# Fitting a minibinder to a Helicobacter helix bundle

How does a small protein grip a surface that is both oily and charged? The site on this target, a four-helix bundle protein from Helicobacter, mixes nonpolar and aromatic side chains with lysines and a glutamate. A binder must cover the former while accommodating the latter.

Target sequence: MERHKSPKELENESNIEKLKAEVLEMYAKEREREREKAIENYFSQKDLKFVNEYIVFLTQLNLYLNHFPRHEKFALSSQIRNRAYEVYELMIQSRKKWHKKTSLTNLDMSLELLKMDIYLAYKLGYFDYSKECKEGIKGAKRYGILQLMLSKIGAQVGAWIKVARENENW

Starting binder, 66 residues: QELTLESFLEKFEELTGVSSESLSEEFKDQLEEMVNFLNKEGVISMDDFSEEDYQTIVQALVEGLQ

A model of the two together, with the target as the first chain:
Amino acid sequence: MERHKSPKELENESNIEKLKAEVLEMYAKEREREREKAIENYFSQKDLKFVNEYIVFLTQLNLYLNHFPRHEKFALSSQIRNRAYEVYELMIQSRKKWHKKTSLTNLDMSLELLKMDIYLAYKLGYFDYSKECKEGIKGAKRYGILQLMLSKIGAQVGAWIKVARENENW
Amino acid sequence: QELTLESFLEKFEELTGVSSESLSEEFKDQLEEMVNFLNKEGVISMDDFSEEDYQTIVQALVEGLQ
């Protein structure tokens, strides 16, 4: 009961298979474009995450700086705040530049100087304010929290430097 | 309760519902350095930490997990 297929039926089946192959190729190309967009979106989110983490640190730092002695307003308080903004600017600069050696080296150095200025403020007792807590303990907690945030940020800068050194953009 | 890396991580997991095992070893080392510093400075009890202190650190951890 099987009949031979006509020349027209064989031609139609060949055209259908060719169309199926074209559709599969179009679908594969679309999936590749979607993968490329997802990769680009991931990198964009990572950059925003790093900057947002630093902004969280800045926010916390500024809350503590507002309680420093008034005689430091145009001295250590101002110096710490200005260095913190310089670090932020160097992060942005390092994202923009292709050859990253100078900007990342400056970022790493500026971050270290910021850490040292904040440590100095701790040793001078400038985090020891408020009557709500045992003296010294509250200052140690405030500095410890900032040190943790800075250690995490510093690790990310270090990783960035390592990747840049291994690439042609150092 | 004494302030240790273990008791701190238990509190973090209690507050967030997120397993401490999802945290990187590097970040756990950084947390341990903070706890050790605090112990040396006389912060030796979990009761020495305010809810605000925990919230600040948890926010930093959430940013790092994303």

All structures and binding effects here come from computer prediction, not laboratory measurement. Every design mutates the parent, meaning the best binder so far. Residues belong to the binder unless marked as the target's.

## Helix 2 and the loops

Problem: A design changes phenylalanine 37 to isoleucine and leucine 38 to aspartate. In helix 2, Phe37 rests against target Tyr122, Ala140, Tyr143 and Gly144, and Leu38 against target Ala140. Is the predicted complex more or less stable?

Solution: Far less stable, with no reliable placement of the binder. Losing the ring or bringing charge to a nonpolar patch could be responsible.

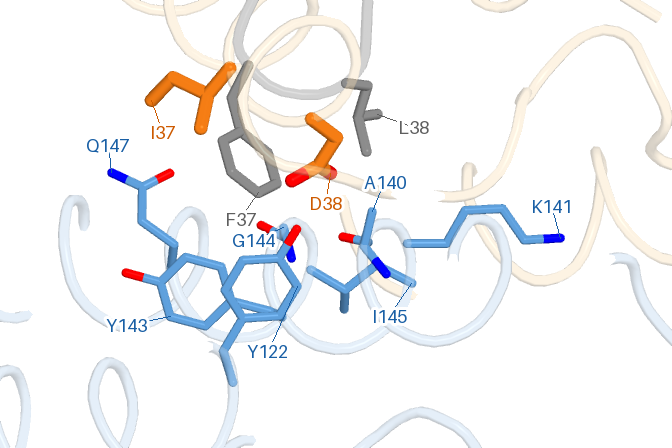
Phenylalanine 37 to isoleucine and leucine 38 to aspartate, overlaid on the parent's pose near target Tyr122, Ala140 and Tyr143, with old side chains gray, new ones orange and target residues blue. The close-ups each come from a single predicted structure, whose polar contacts are dashed; the discussion ignores those that don't recur across predictions.

Problem: Next is aspartate 48 to serine. The backbone of this loop residue hydrogen-bonds to target Lys141. Is predicted binding better or worse?

Solution: Worse. The hydrogen bond survives, so contacts do not explain the drop. Perhaps the negative charge helps near this lysine.

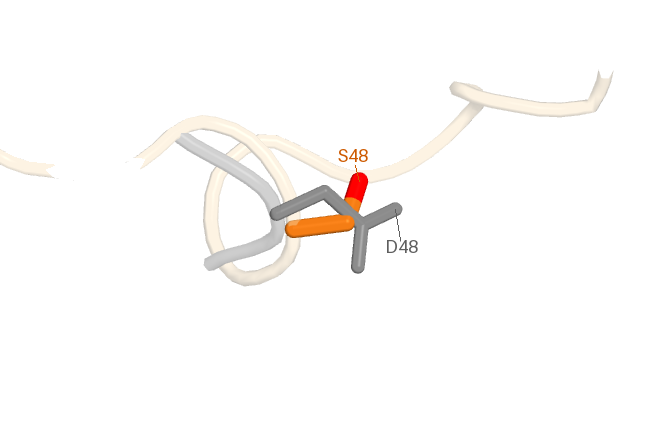
Aspartate 48 to serine, with no target residue close enough to draw.

Problem: Loop residue Glu2 has no lasting target contact. Does glutamate 2 to proline strengthen predicted binding?

Solution: No, it stays about the same. Pro2 also lies outside the interface, which probably explains why. The parent remains.

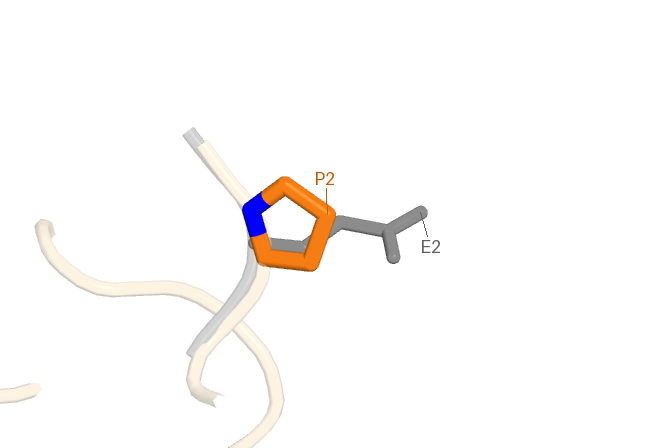
Glutamate 2 to proline, with no target residue within drawing range.

## Along helices 2 and 3

Problem: Consider glutamine 30 to methionine with threonine 56 to isoleucine. Gln30, in helix 2, touches target Ser151 and hydrogen-bonds to its backbone. Thr56, in helix 3, touches target Gln60. How does predicted stability change?

Solution: It rises, and this design becomes the parent. Met30 gives up the hydrogen bond but lies against target Ser151 and Lys152, while Ile56 still meets target Gln60. Added nonpolar packing probably helps, though neither mutation can be credited alone.

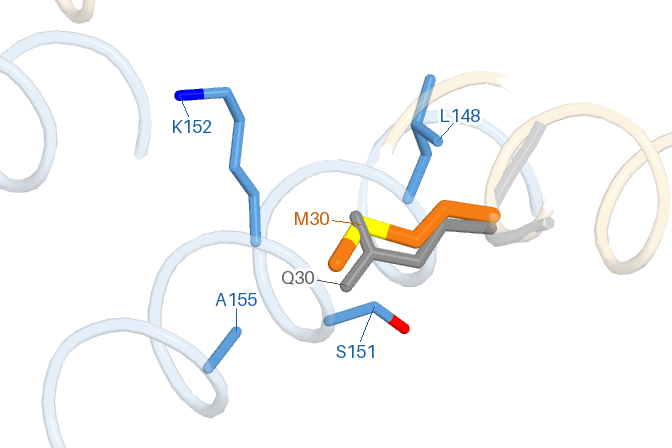
Glutamine 30 to methionine, beside target Ser151 and Lys152.

Problem: Gly64, in helix 3, only grazes target Lys49, Glu53 and Lys152. Is glycine 64 to glutamate predicted to bind better or worse?

Solution: Better, so the parent now carries Met30, Ile56 and Glu64. Glu64 forms a salt bridge with target Lys152, apparently outweighing repulsion from target Glu53. Leu61 also reaches target Lys152, and Glu63 trades target Val56 for Lys49.

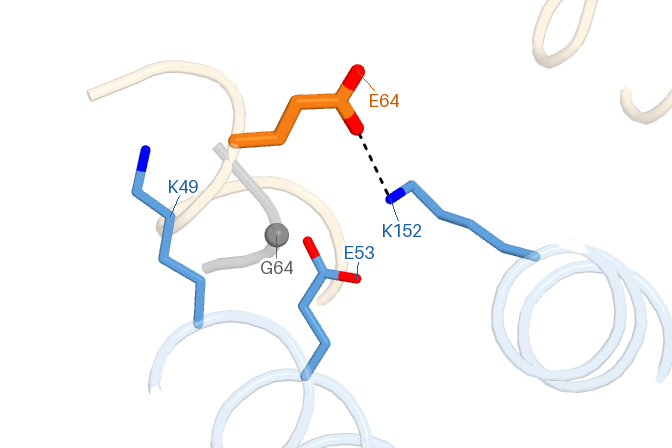
Glycine 64 to glutamate, among target Lys49, Glu53 and Lys152.

Problem: Phe27, in helix 2, lies against target Leu148 and Lys152. Does phenylalanine 27 to methionine tighten the predicted grip?

Solution: No, it loosens. Met27 keeps only target Lys152, and Met34, Ile57 and Ala60 lose nonpolar contacts. The broad ring may support the surrounding packing.

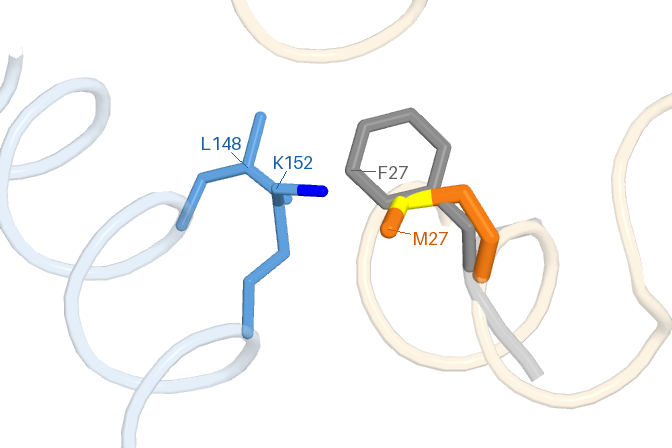
Phenylalanine 27 to methionine, beside target Leu148 and Lys152.

Problem: Take glutamate 41 to glutamine with glutamate 63 to leucine. Glu41, in helix 2, touches target Ala140 and hydrogen-bonds to target Tyr122. Glu63, in helix 3, touches target Lys49 and Asn52. Is the modelled complex more or less stable?

Solution: Less stable. Gln41 keeps the hydrogen bond but no longer packs against the tyrosine, and Leu63 moves to target Glu53. Either lost charge could matter on this lysine-rich surface.

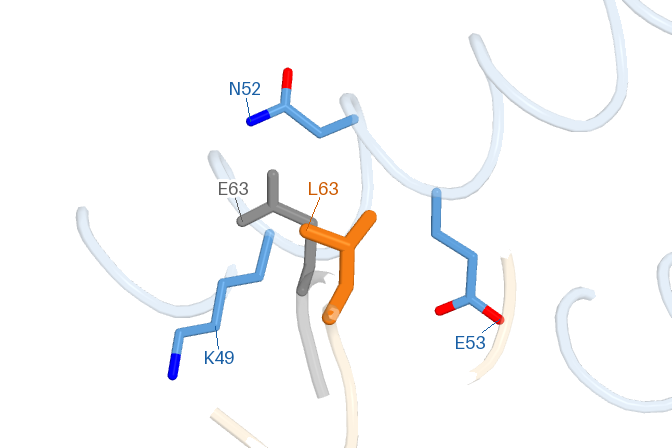
Glutamate 63 to leucine, near target Lys49, Asn52 and Glu53.

Problem: In helix 3, Ile56 touches target Gln60 and Leu61 touches target Lys152. Is isoleucine 56 to asparagine with leucine 61 to tyrosine expected to bind better or worse?

Solution: Far worse. Asn56 shifts to target Ile145, and Tyr61 hardly reaches target Lys152. A polar amide on a nonpolar surface, an ill-fitting ring, or both may be to blame.

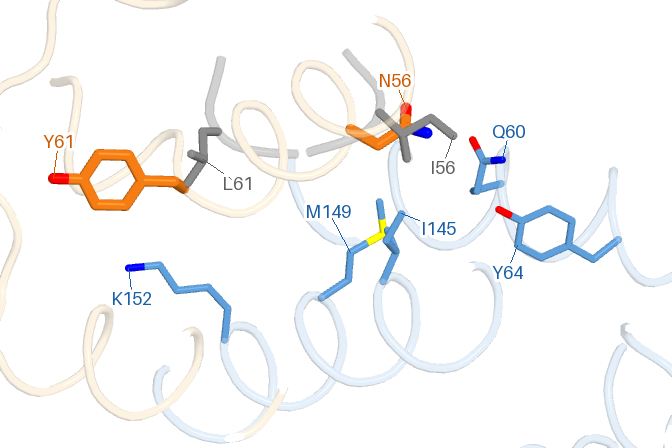
Isoleucine 56 to asparagine and leucine 61 to tyrosine, near target Gln60, Ile145 and Lys152.

Problem: Asp53, in helix 3, touches target Ile145 and forms a salt bridge with target Lys141. Does aspartate 53 to isoleucine give stronger predicted binding?

Solution: No, far weaker, and no dependable pose emerges. Isoleucine cannot pair with a lysine's charge, which suggests the salt bridge is an anchor.

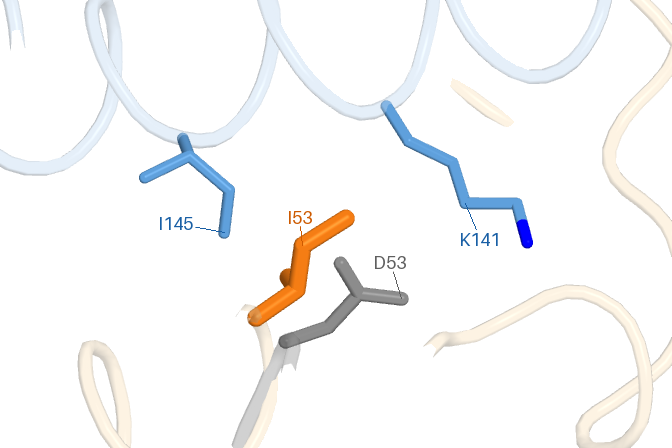
Aspartate 53 to isoleucine, beside target Lys141 and Ile145.

Problem: Glu63 touches target Lys49 and Asn52. What does glutamate 63 to lysine do to predicted stability?

Solution: It lowers it. Lys63 merely brushes target Val56, and Leu61 loses target Lys152. The positive side chain probably suits target Lys49 poorly.

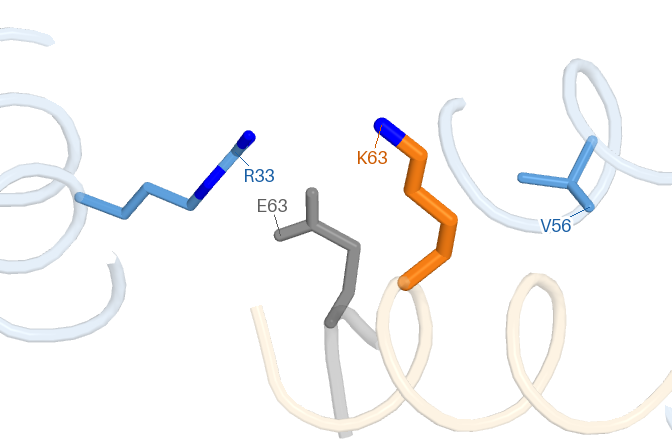
Glutamate 63 to lysine, with the parent overlaid on the new pose near target Arg33 and Val56.

## Helix 2 and the end of helix 3

Problem: Phe37 covers the target patch around Tyr122 and Gly144, with Leu38 on target Ala140. Is phenylalanine 37 to methionine with leucine 38 to arginine predicted to bind better or worse?

Solution: Far worse, leaving the pose uncertain. Methionine lacks the flat ring, and arginine brings positive charge near target Lys141. Either could be the cause.

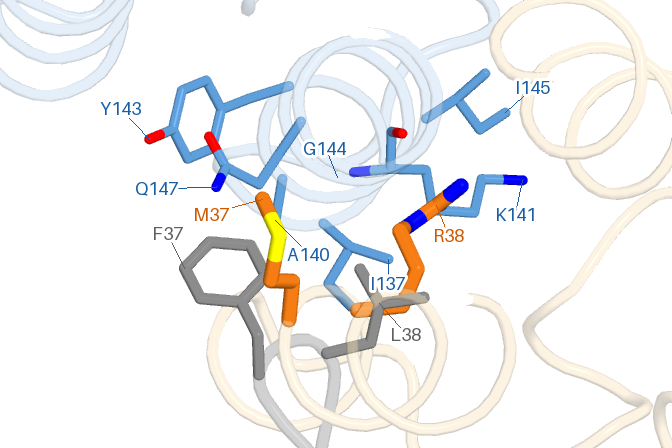
Phenylalanine 37 to methionine and leucine 38 to arginine, overlaid on the parent's pose near target Ala140, Lys141 and Tyr143.

Problem: Leu31, in helix 2, meets target Leu148. Does leucine 31 to phenylalanine strengthen predicted binding?

Solution: No, it weakens it. Phe31 still meets target Leu148, but Phe27 loses that contact and Met34 loses target Ile145. The new shape may disturb its neighbors.

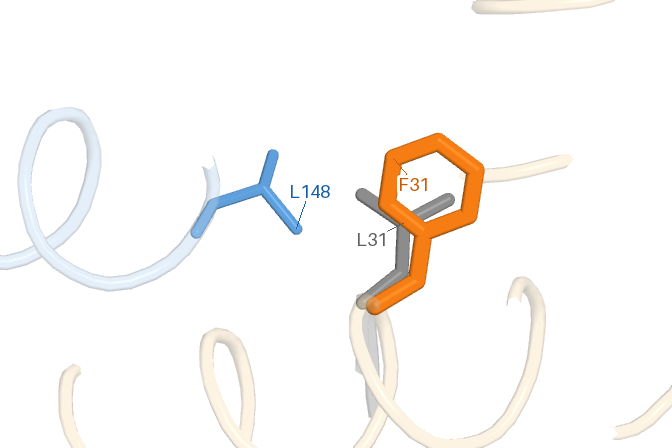
Leucine 31 to phenylalanine, beside target Leu148.

Problem: Now try phenylalanine 37 to arginine with leucine 38 to methionine, replacing the pair that covers target Ala140 and its surroundings. Is the predicted complex more or less stable?

Solution: Far less stable, with no trustworthy pose. All three paired designs here remove the ring and add a charge, so either may be what the patch rejects.

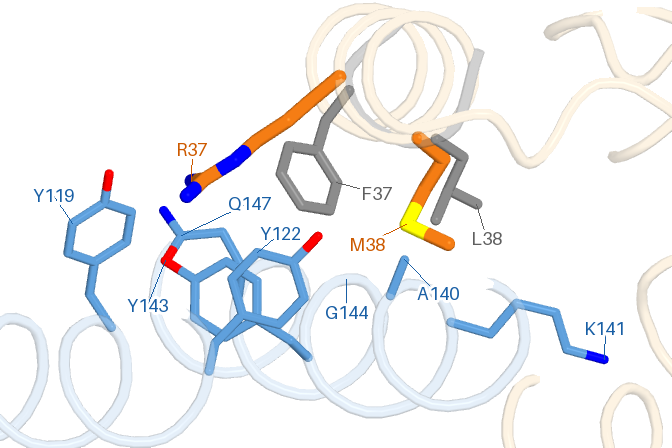
Phenylalanine 37 to arginine and leucine 38 to methionine, overlaid on the parent's pose near target Tyr122, Ala140 and Tyr143.

Problem: Glu63 reaches target Lys49 and Asn52. Is glutamate 63 to aspartate expected to bind better or worse?

Solution: Worse. Asp63 keeps target Lys49, loses Asn52 and sits close to the like charge of target Glu53. Alongside the lysine result, this suggests that both reach and charge matter.

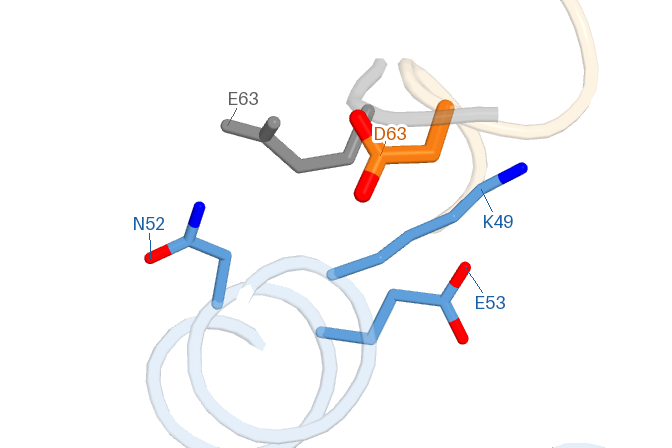
Glutamate 63 to aspartate, near target Lys49, Asn52 and Glu53.

Problem: Met30 touches target Ser151 and Lys152, and Glu64 pairs with that lysine. Does methionine 30 to glutamine with glutamate 64 to proline bind more strongly in the model?

Solution: No, far less strongly. Gln30 regains its hydrogen bond to target Ser151, while Pro64 touches target Glu53. Both positions lose target Lys152, and proline may also distort helix 3, so the causes cannot be separated.

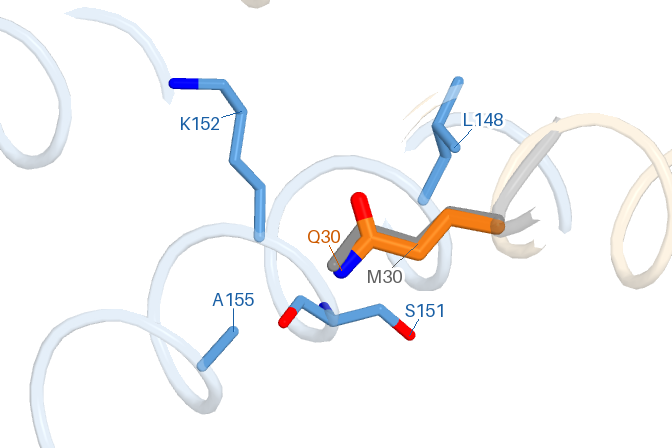
Methionine 30 to glutamine, beside target Ser151 and Lys152.

Problem: Leu31 rests on target Leu148. With leucine 31 to isoleucine, does predicted stability rise or fall?

Solution: It falls. Ile31 keeps the contact, while Met34 loses target Ile145, a change too common across designs to explain much. Together with the phenylalanine result, this suggests leucine's particular shape fits best.

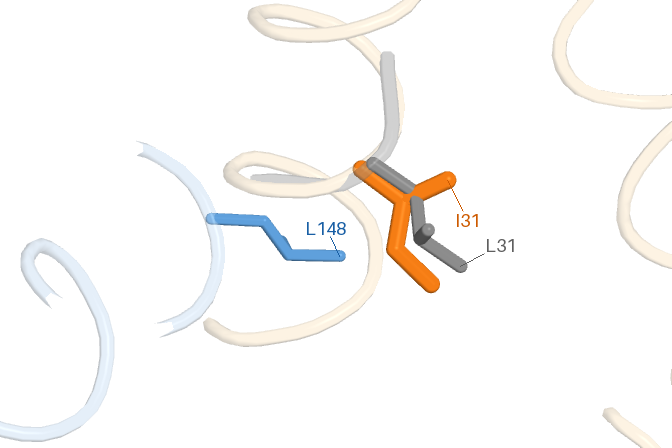
Leucine 31 to isoleucine, beside target Leu148.

## Helix 2 and the loop that follows

Problem: Leu38 touches only target Ala140. Is leucine 38 to tyrosine predicted to bind better or worse?

Solution: Worse, although Tyr38 adds packing on target Lys141 and Gly144 and hydrogen bonds to the backbone of target Lys141 and Ile145. Glu41 loses target Ala140, so the bulky ring may gain contacts at its neighbors' expense.

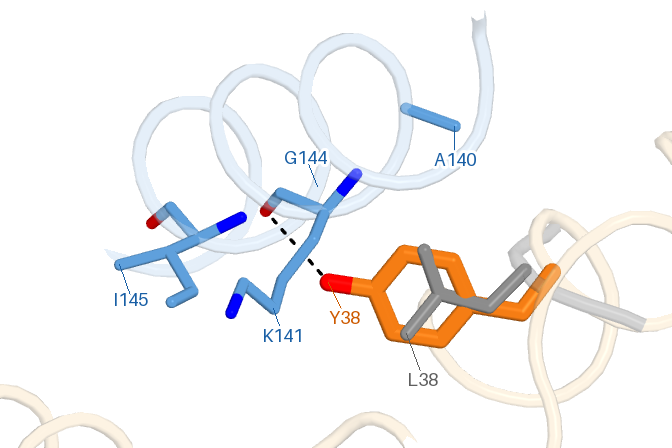
Leucine 38 to tyrosine, among target Ala140, Lys141, Gly144 and Ile145.

Problem: Loop residue Phe49 lies against target Lys141. Does phenylalanine 49 to glutamine strengthen predicted binding?

Solution: No, it weakens it greatly, and the binder cannot be placed with confidence. The ring probably covers the lysine's hydrocarbon stem and may also brace the loop.

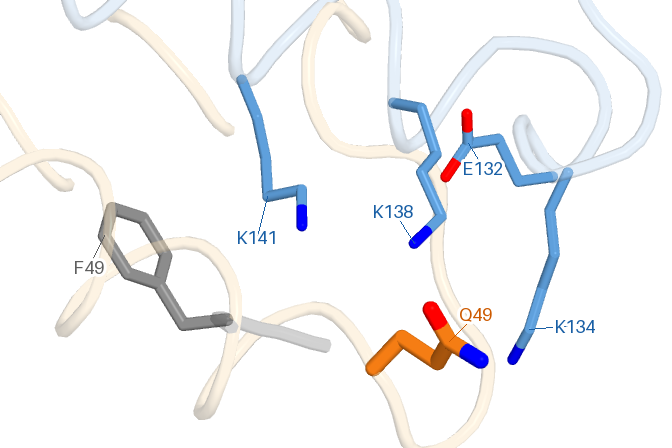
Phenylalanine 49 to glutamine, overlaid on the parent's pose near target Lys138 and Lys141.

Problem: Consider glutamate 26 to leucine with glycine 42 to phenylalanine. Glu26, in helix 2, skims target Ala155, and loop residue Gly42 skims target Ile137. Is the modelled complex more or less stable?

Solution: Far less stable. The binder shifts, putting Phe42 on target Glu53, Val56, Met149 and Lys152, and Leu26 near target Glu135 and Ile137. Glu41 loses its hydrogen bond to target Tyr122. The loop may need glycine's flexibility, but neither mutation is tested alone.

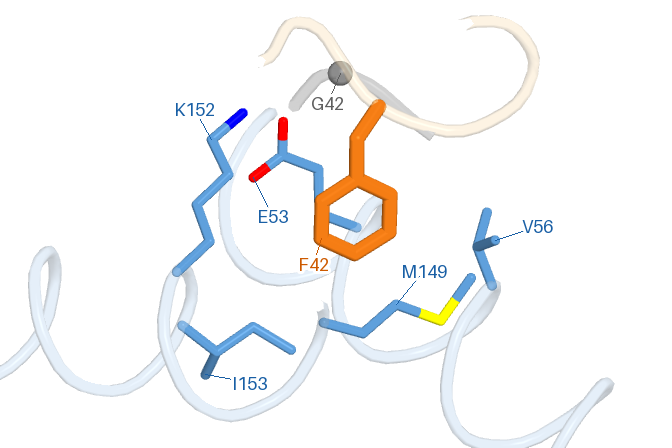
Glycine 42 to phenylalanine, with the parent overlaid on the new pose near target Glu53, Val56, Met149 and Lys152.

## The whole interface

The best design carries glutamine 30 to methionine, threonine 56 to isoleucine and glycine 64 to glutamate. It is predicted to bind far better than the starting binder, with a confidently modelled interface.

Final sequence: QELTLESFLEKFEELTGVSSESLSEEFKDMLEEMVNFLNKEGVISMDDFSEEDYQIIVQALVEELQ

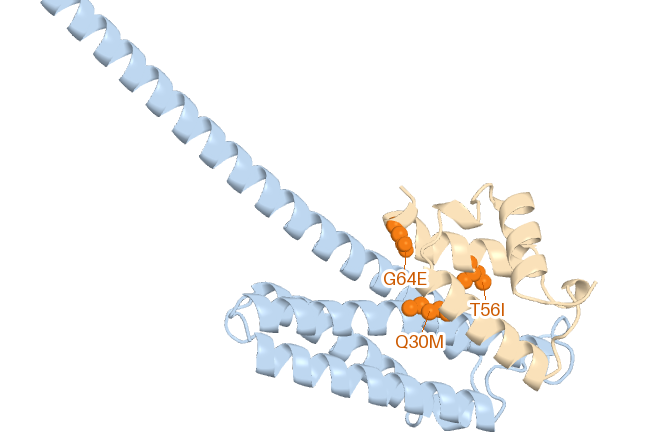
The final complex, with the target pale blue, the binder pale orange and side chains that differ from the start as orange spheres.

The predictions favor closely fitted nonpolar side chains along helix 2: Phe27 and Leu31 on target Leu148, and Phe37 with Leu38 around target Ala140. Met30 and Ile56 are favored as a pair.

They also favor giving target lysines both an acid and nonpolar cover. Target Lys141 gets Asp53 and Phe49, with Asp48 nearby. Target Lys152 gets Glu64, along with Phe27, Met30 and Leu61. Beside target Lys49, glutamate is the preferred residue tried at position 63.

The predictions argue against removing these acids or rings, adding bulk at 31 or 38, and replacing the 37–38 pair with combinations that include a charge. Extra contacts alone do not ensure better predicted binding here.